User: The target is a DUF4890 domain-containing protein from Flavobacteriaceae.

Target sequence: MKKLLFTLLLIGGMSISAHAQSDKIKEKAAEKTEELNAQIIAGDASLALSDEQKEQLSAIYTEMLTAMKKVRKNDGDQEEMKEARKEYNKRIFGEILTKEQRKARRAGKDE

Starting nanobody, numbered sequentially: DVQLVESGGGLVQPGGSLRLSCAASESISSKYDMAWYRQGPGEQRELVAVILPNGNTGYADSVKGRFTISRDNAKNMVYLLMSNLRPEDTAVYYCNRVGRTPWGQGTQVTVSS

In silico complex, binder last:
Amino acid sequence: MKKLLFTLLLIGGMSISAHAQSDKIKEKAAEKTEELNAQIIAGDASLALSDEQKEQLSAIYTEMLTAMKKVRKNDGDQEEMKEARKEYNKRIFGEILTKEQRKARRAGKDE
Amino acid sequence: DVQLVESGGGLVQPGGSLRLSCAASESISSKYDMAWYRQGPGEQRELVAVILPNGNTGYADSVKGRFTISRDNAKNMVYLLMSNLRPEDTAVYYCNRVGRTPWGQGTQVTVSS
């Protein structure tokens, strides 16, 4: 009983307009996280993302997509979009993924 | 956009085999990461197998060595060959592009007892 009420309270306590937009970006961030994990697993399934890494990556992708949306809203071109992503990709691949996970991802994607 | 229809599920005994099929409305094998997922009774949907555009595959540890994902570009099909099935493999199986919604109806696999 009480656990179901806590779930409903979280849904009801937030602005629908602001949270609908935020939820859409968070959903896309989760998609990017899942795509990254699939690429790693294809190289070495033992190196799948941990739950902590998935949370960190989803947060970073949310920030990145928010930044890219702002660039797009200000009529930014493809080069400005690329620049906006650059620091986030550096964090993702340089800070969150291990060296072994980066190697596994490359192996999964190898042409 | 792309329609994905799962089929091939059924009731099998432990140790049995099934081949699931995923029919796509357009070519998917050269463009997209494709995956099979499953959702057991009272469980969260979990990734089972993935196939990348380059043909490389990955598997969840629980099915590695027993399941094989494949595709047929000429038929716009993705397959999951399931061998040595166990009661814990009982689930609704879904095919999708990695990370995409919505989900189809899925196909029920039931491994007896």
């Amino acid at each position: 009983m009480k656990k179901l009420l806590f779930t409903l309270l979280l849904i009801g306590g937030m602005s629908i307009s602001a949270h609908a937009q935020s939820d859409k970006i968070k959903e896309k961030a989760a998609e990017k996280t899942e795509e990254l994990n699939a690429q790693i697993i294809a190289g070495d399934a033992s190196l799948a993302l941990s739950d902590e890494q998935k949370e960190q990556l989803s947060a970073i992708y949310t920030e990145m997509l928010t930044a890219m949306k702002k660039v797009r809203k200000n009529d930014g071109d493809q080069e400005e979009m690329k620049e906006a992503r650059k620091e986030y990709n550096k964090r993702i691949f340089g800070e969150i993924l291990t060296k072994e996970q980066r190697k596994a991802r490359r192996a999964g994607k190898d042409e | 956009d792309v329609q994905l229809v799962e089929s091939g599920g059924g009731l099998v005994q432990p140790g049995g085999s099934l081949r699931l099929s995923c029919a796509a409305s357009e070519s998917i094998s050269s463009k997209y990461d494709m995956a099979w997922y499953r959702q057991g009774p009272g469980e969260q949907r979990e990734l089972v197998a993935v196939i990348l555009p380059n043909g490389n595959t990955g598997y969840a540890d629980s099915v590695k060595g027993r399941f094989t994902i494949s595709r047929d570009n000429a038929k716009n099909m993705v397959y999951l060959l399931m061998s040595n099935l166990r009661p814990e493999d009982t689930a609704v199986y879904y095919c999708n592009r990695v990370g995409r919604t919505p989900w189809g109806q899925g196909t029920q696999v039931t491994v007896s007892s």

Reply: The structures and binding outcomes here are all computed, with no experimental measurements behind them.

User: Does p.Val50Phe/p.Arg100Lys reduce the binder's affinity for the target?

Reply: Yes, it reduces predicted affinity. It adds an aromatic ring in CDR2 and swaps one positive side chain for another in CDR3. Neither the start nor the variant docks reliably, so contacts cannot explain why.

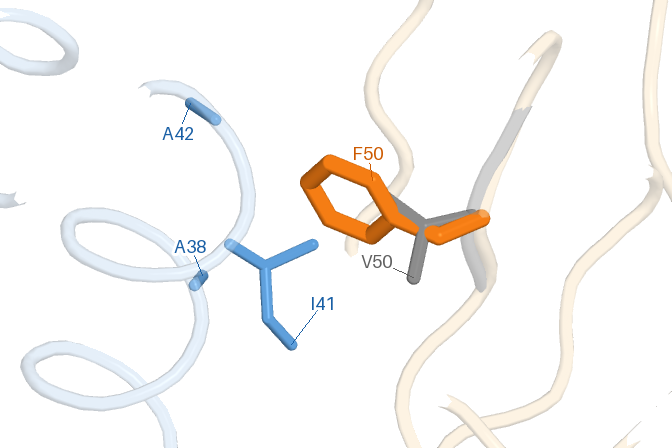
Binder p.Val50Phe near target Ala38, Ile41 and Ala42, with the old side chain gray, the new orange and target residues blue. Here and below, any dashes link polar atoms that lie close in one sampled model; some don't hold up in repeat predictions, and the text doesn't count them.

User: Tell me if p.Leu52Val/p.Val98Ala compromises binding.

Reply: Yes, predicted binding is compromised. Both edits shrink hydrophobic side chains, in CDR2 and CDR3 respectively. That may remove useful packing surface, but there is still no dependable pose to check.

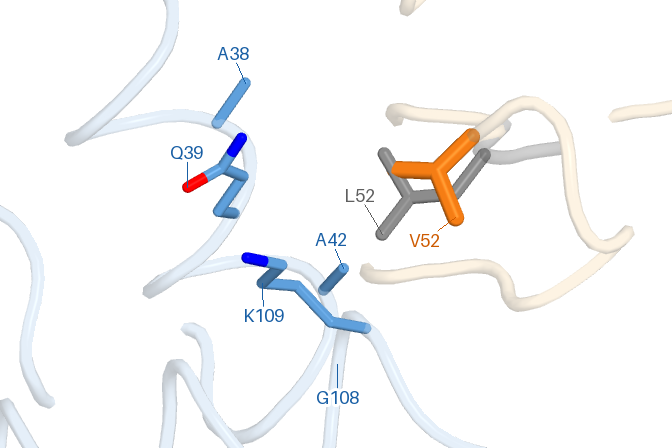
Binder p.Leu52Val near target Ala38, Gln39, Ala42, Gly108 and Lys109.

User: Verdict on p.Pro53Thr?

Reply: Beneficial, by prediction, and it becomes the best design so far. A credible pose emerges, although Thr53 makes no consistent target contact. Removing proline's ring frees the backbone, which may help CDR2 position its other residues.

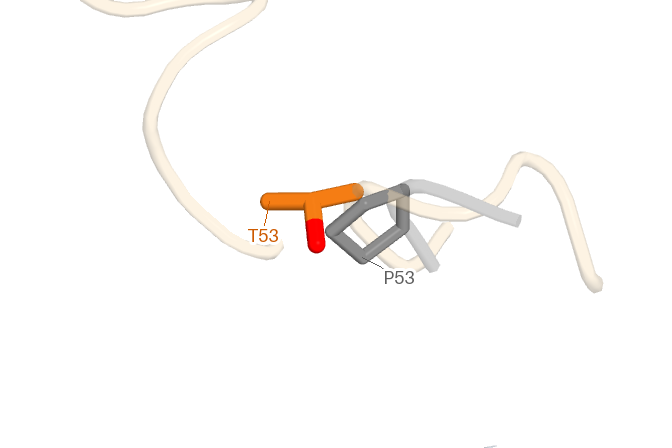
Binder p.Pro53Thr, with no target residue near enough to draw.

User: p.Val50Leu/p.Leu52Val: keep or toss, binding-wise?

Reply: Toss; predicted binding worsens. Binder Val50 rests on target Ala38, and Leu50 also reaches Ile41. Binder Leu52 covers target Ala38, Gln39 and Ala42, whereas Val52 meets Ile41 and Ala42.

The pose shifts. Binder Asn54 and Asn56 trade hydrogen bonds to the target's Gly108 backbone for bonds to the backbone of Ala42 and Ile41, respectively. Binder Leu47 gains target Glu34, while Val98 loses Ala38. The original pair may seat CDR2 better.

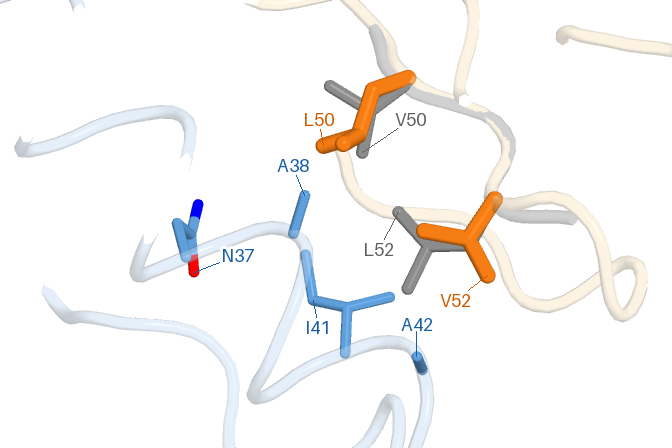
Binder p.Val50Leu/p.Leu52Val near target Asn37, Ala38, Ile41 and Ala42.

User: Does p.Val98Ile/p.Arg100Ile reduce affinity?

Reply: Yes, predicted affinity falls sharply, and no reliable pose remains. Beforehand, binder Val98 packs against target Glu34, Glu35 and Ala38, and Arg100 forms a salt bridge with target Glu31. Crowding at 98 or a greasy side chain beside that glutamate could be responsible.

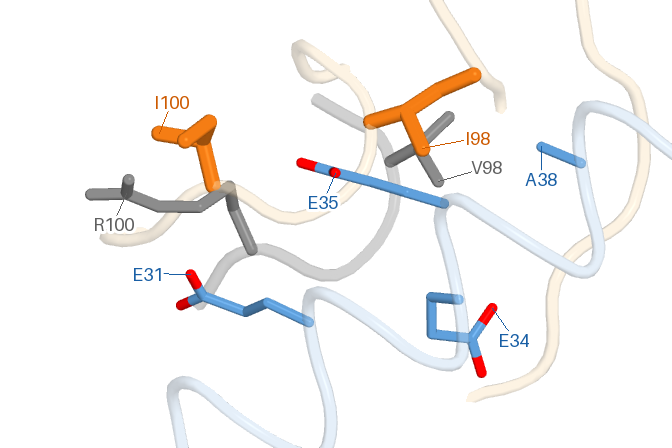
Binder p.Val98Ile/p.Arg100Ile near target Glu31, Glu34, Glu35 and Ala38.

User: Tell me if p.Tyr59Asp/p.Arg100Asn compromises binding.

Reply: It doesn't; it strengthens predicted binding, and both edits carry forward. In CDR2, Tyr59 only grazes target Ile41 and Ala45, and Asp59 grazes just Ala45. Binder Asn100 has no lasting target contact, so the Glu31 salt bridge appears dispensable. Meanwhile, binder Val50 gains packing on target Ile41, which may help, though neither edit can be credited alone.

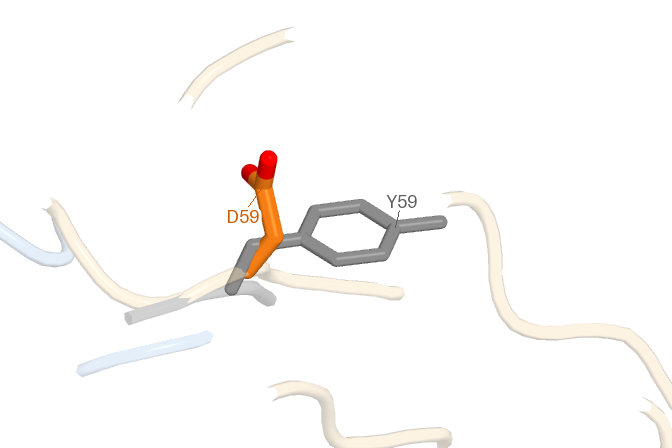
Binder p.Tyr59Asp, with no target residue near enough to draw.

User: Verdict on p.Asn56Thr?

Reply: Detrimental, as modelled. Asn56 in CDR2 hydrogen-bonds to the target backbone at Gly108 and Asp110. Thr56 merely brushes target Ala38 and Ile41 in a different pose. Threonine is polar too, but its shorter, branched side chain probably cannot reproduce the amide's bonds.

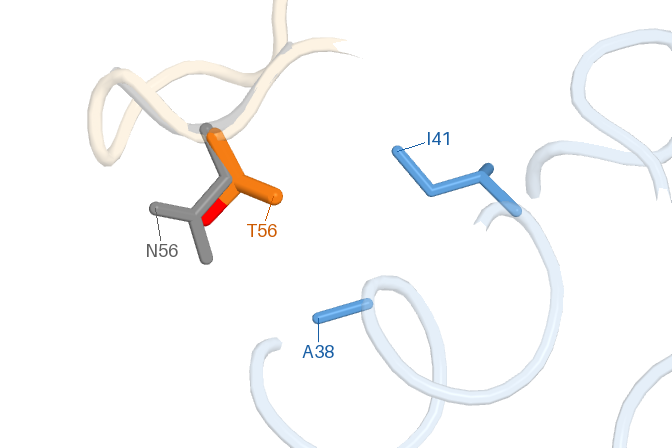
Binder p.Asn56Thr near target Ala38 and Ile41.

User: p.Gly99Thr: keep or toss?

Reply: Toss; predicted binding worsens greatly. Gly99 in CDR3 lightly touches target Glu31 and Glu34, while Thr99 packs against Glu31 and Glu35. More contact is no gain here, perhaps because the loop needs glycine's flexibility or smallness to lie against the helix.

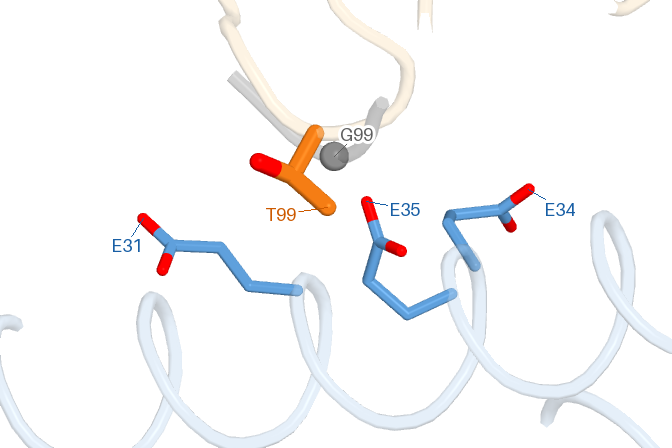
Binder p.Gly99Thr near target Glu31, Glu34 and Glu35.

User: Does p.Leu52Phe/p.Thr57Leu reduce affinity?

Reply: Yes, the predicted drop is large, and docking becomes uncertain. Binder Leu52 fits against target Ala38, Gln39, Ala42 and Gly108, while Thr57, also in CDR2, just skims Ala42. Both replacements are bulkier, and either might disturb that close fit.

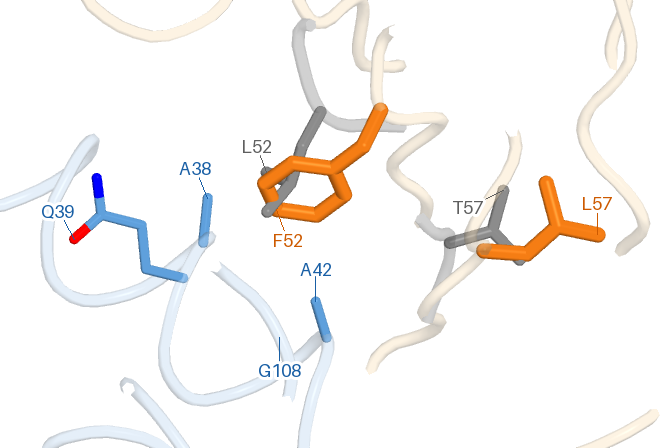
Binder p.Leu52Phe/p.Thr57Leu near target Ala38, Gln39, Ala42 and Gly108.

User: Tell me if p.Leu52Glu/p.Asn54Gly compromises binding.

Reply: Yes, predicted binding is badly compromised, with no trustworthy pose. Glutamate brings a charge to Leu52's largely nonpolar patch. Glycine removes the binder amide that hydrogen-bonds to the target backbone at Gly108, Lys109 and Asp110. Either loss could matter.

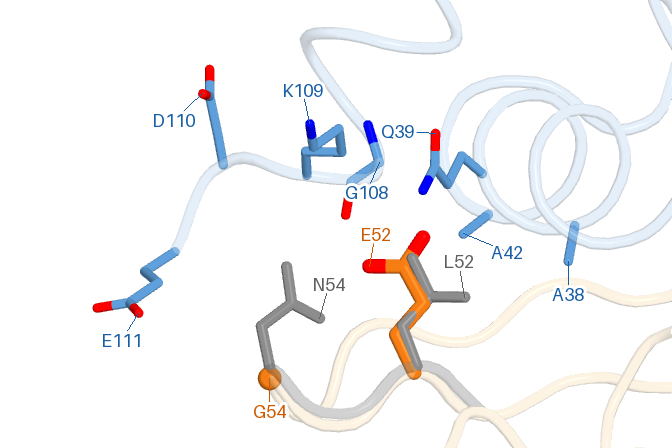
Binder p.Leu52Glu/p.Asn54Gly near target Ala38, Gln39, Ala42 and Gly108 through Glu111.

User: Verdict on p.Val98His?

Reply: Roughly neutral in the prediction, so the best design so far keeps valine. The pose changes, however: His98 lies against target Ala48 instead of Val98's partners Glu34, Glu35 and Ala38. A similar outcome therefore doesn't mean histidine fits valine's site.

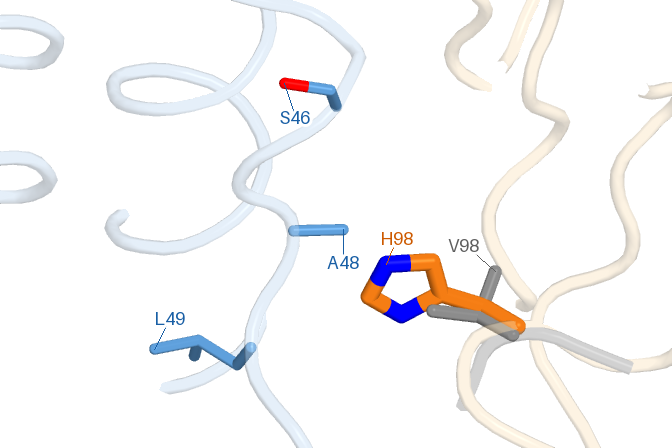
Binder p.Val98His near target Ser46, Ala48 and Leu49.

User: p.Thr57Ser/p.Asp59Asn: keep or toss?

Reply: Keep; predicted binding improves, making this the best design so far. Binder Ser57 skims target Ala42 just as threonine does. Binder Asn59 brushes target Ile41 as well as the Ala45 that aspartate touches. Dropping a methyl group or a negative charge may suit this edge, but such faint contacts explain little.

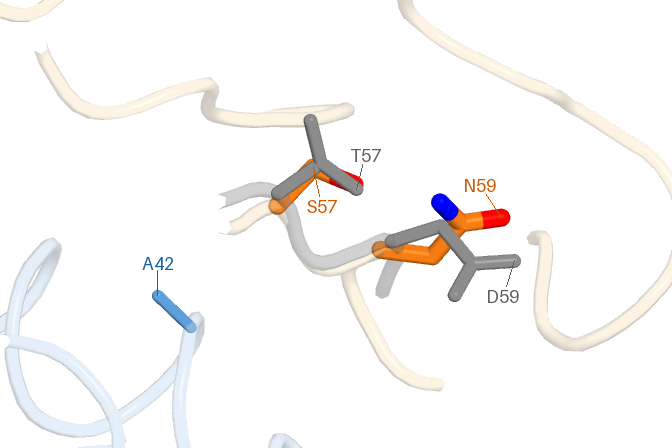
Binder p.Thr57Ser/p.Asp59Asn near target Ala42.

User: Does p.Val50Tyr reduce affinity?

Reply: Yes, it reduces predicted affinity drastically. Binder Val50 nestles against target Ala38 and Ile41, and with tyrosine no convincing pose survives. The space probably suits a compact side chain, consistent with the poorer designs containing phenylalanine or leucine here.

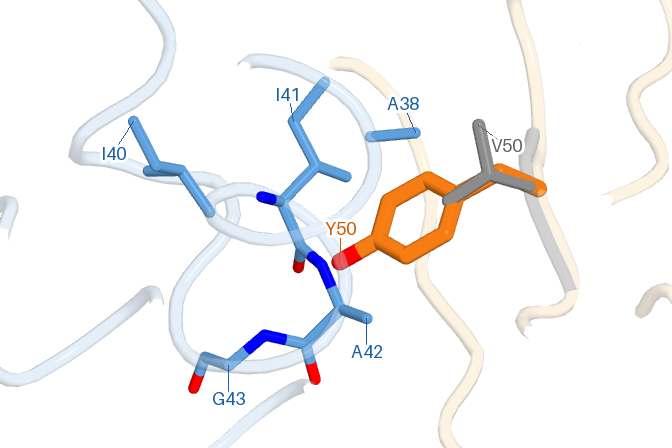
Binder p.Val50Tyr near target Ala38, Ile40, Ile41, Ala42 and Gly43.

User: Tell me if p.Asn59Asp/p.Arg97Asn compromises binding.

Reply: Yes, binding is expected to weaken. Binder residue 59 grazes target Ile41 and Ala45 either way. In CDR3, Arg97 lightly touches target Glu31, while Asn97 has no stable contact. Binder Asp61 gains packing on target Ser46. Both edits make the binder more negative, which may be unwelcome near an acidic helix.

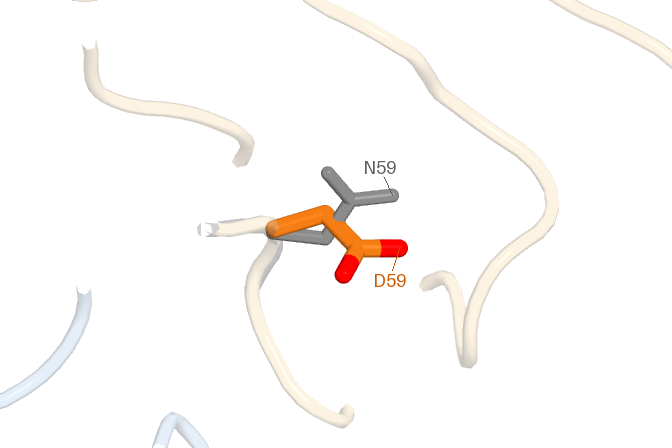
Binder p.Asn59Asp, with no target residue near enough to draw.

User: Verdict on p.Val98His, now alongside Ser57 and Asn59?

Reply: Detrimental this time, by prediction. Again the pose changes, with His98 on target Ala48 and valine's packing on Glu34, Glu35 and Ala38 lost. Plausibly, that alternative arrangement can match the earlier design but not the improved one.

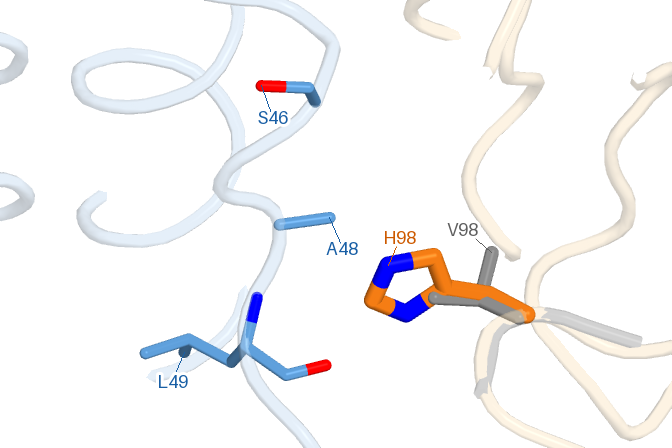
Binder p.Val98His near target Ser46, Ala48 and Leu49.

User: p.Val98Asn/p.Gly99Arg: keep or toss?

Reply: Toss; predicted binding worsens. Binder Val98's packing and a hydrogen bond from Gly99's backbone to target Glu34 both disappear. In a different pose, Asn98 bonds to the target's Leu49 backbone and Arg99 grazes Ser46. Arginine might seem suited to the glutamates, but these larger, polar residues apparently displace CDR3 from them.

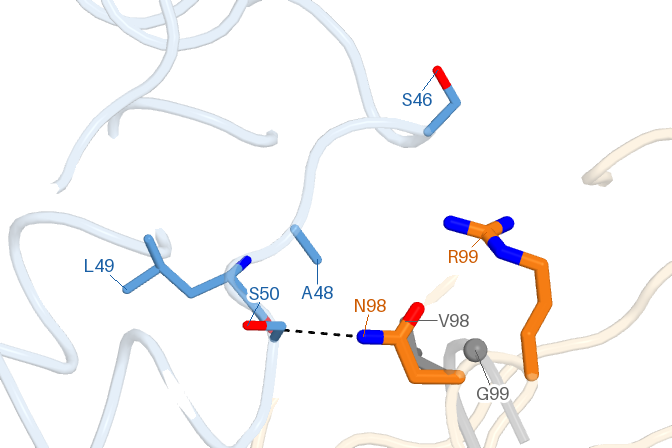
Binder p.Val98Asn/p.Gly99Arg near target Ser46, Ala48, Leu49 and Ser50.

User: Which design is best overall?

Reply: The one carrying p.Pro53Thr/p.Thr57Ser/p.Tyr59Asn/p.Arg100Asn. It is predicted to bind far better than the start, with moderate confidence in the interface.

Its sequence: DVQLVESGGGLVQPGGSLRLSCAASESISSKYDMAWYRQGPGEQRELVAVILTNGNSGNADSVKGRFTISRDNAKNMVYLLMSNLRPEDTAVYYCNRVGNTPWGQGTQVTVSS

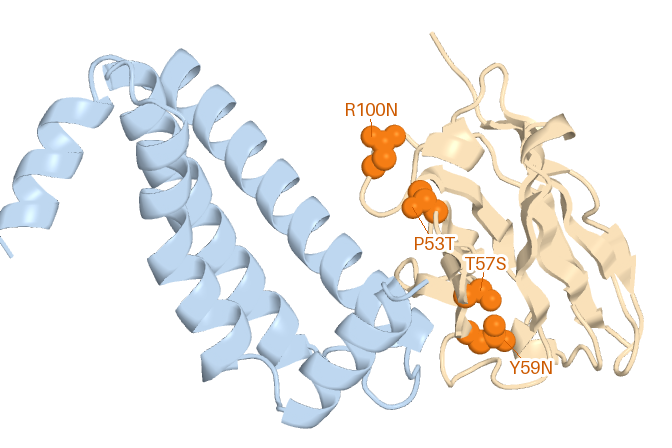
The final complex, with the target pale blue, the binder pale orange and side chains that differ from the start as orange spheres.

User: What does this target want from a binder?

Reply: The predictions favor closely fitted aliphatic side chains around target Ala38. Binder Val50 covers Ala38 and Ile41, Leu52 covers Ala38, Gln39 and Ala42, and Val98 covers Glu34, Glu35 and Ala38.

Hydrogen bonds flank that patch. Binder Asn54 and Asn56 offer amides to the target backbone from Ala107 to Asp110, while framework Tyr37 and the Gly99 backbone engage target Glu34.

The favored edits lie outside this core: threonine for proline at binder position 53, and modest, uncharged polar residues at 57, 59 and 100. The predictions argue against aromatic bulk at 50, shortening Asn56 to threonine and giving Gly99 a side chain. Changes at 52, 54 and 98 also look risky, though that evidence comes mostly from rounds with paired edits.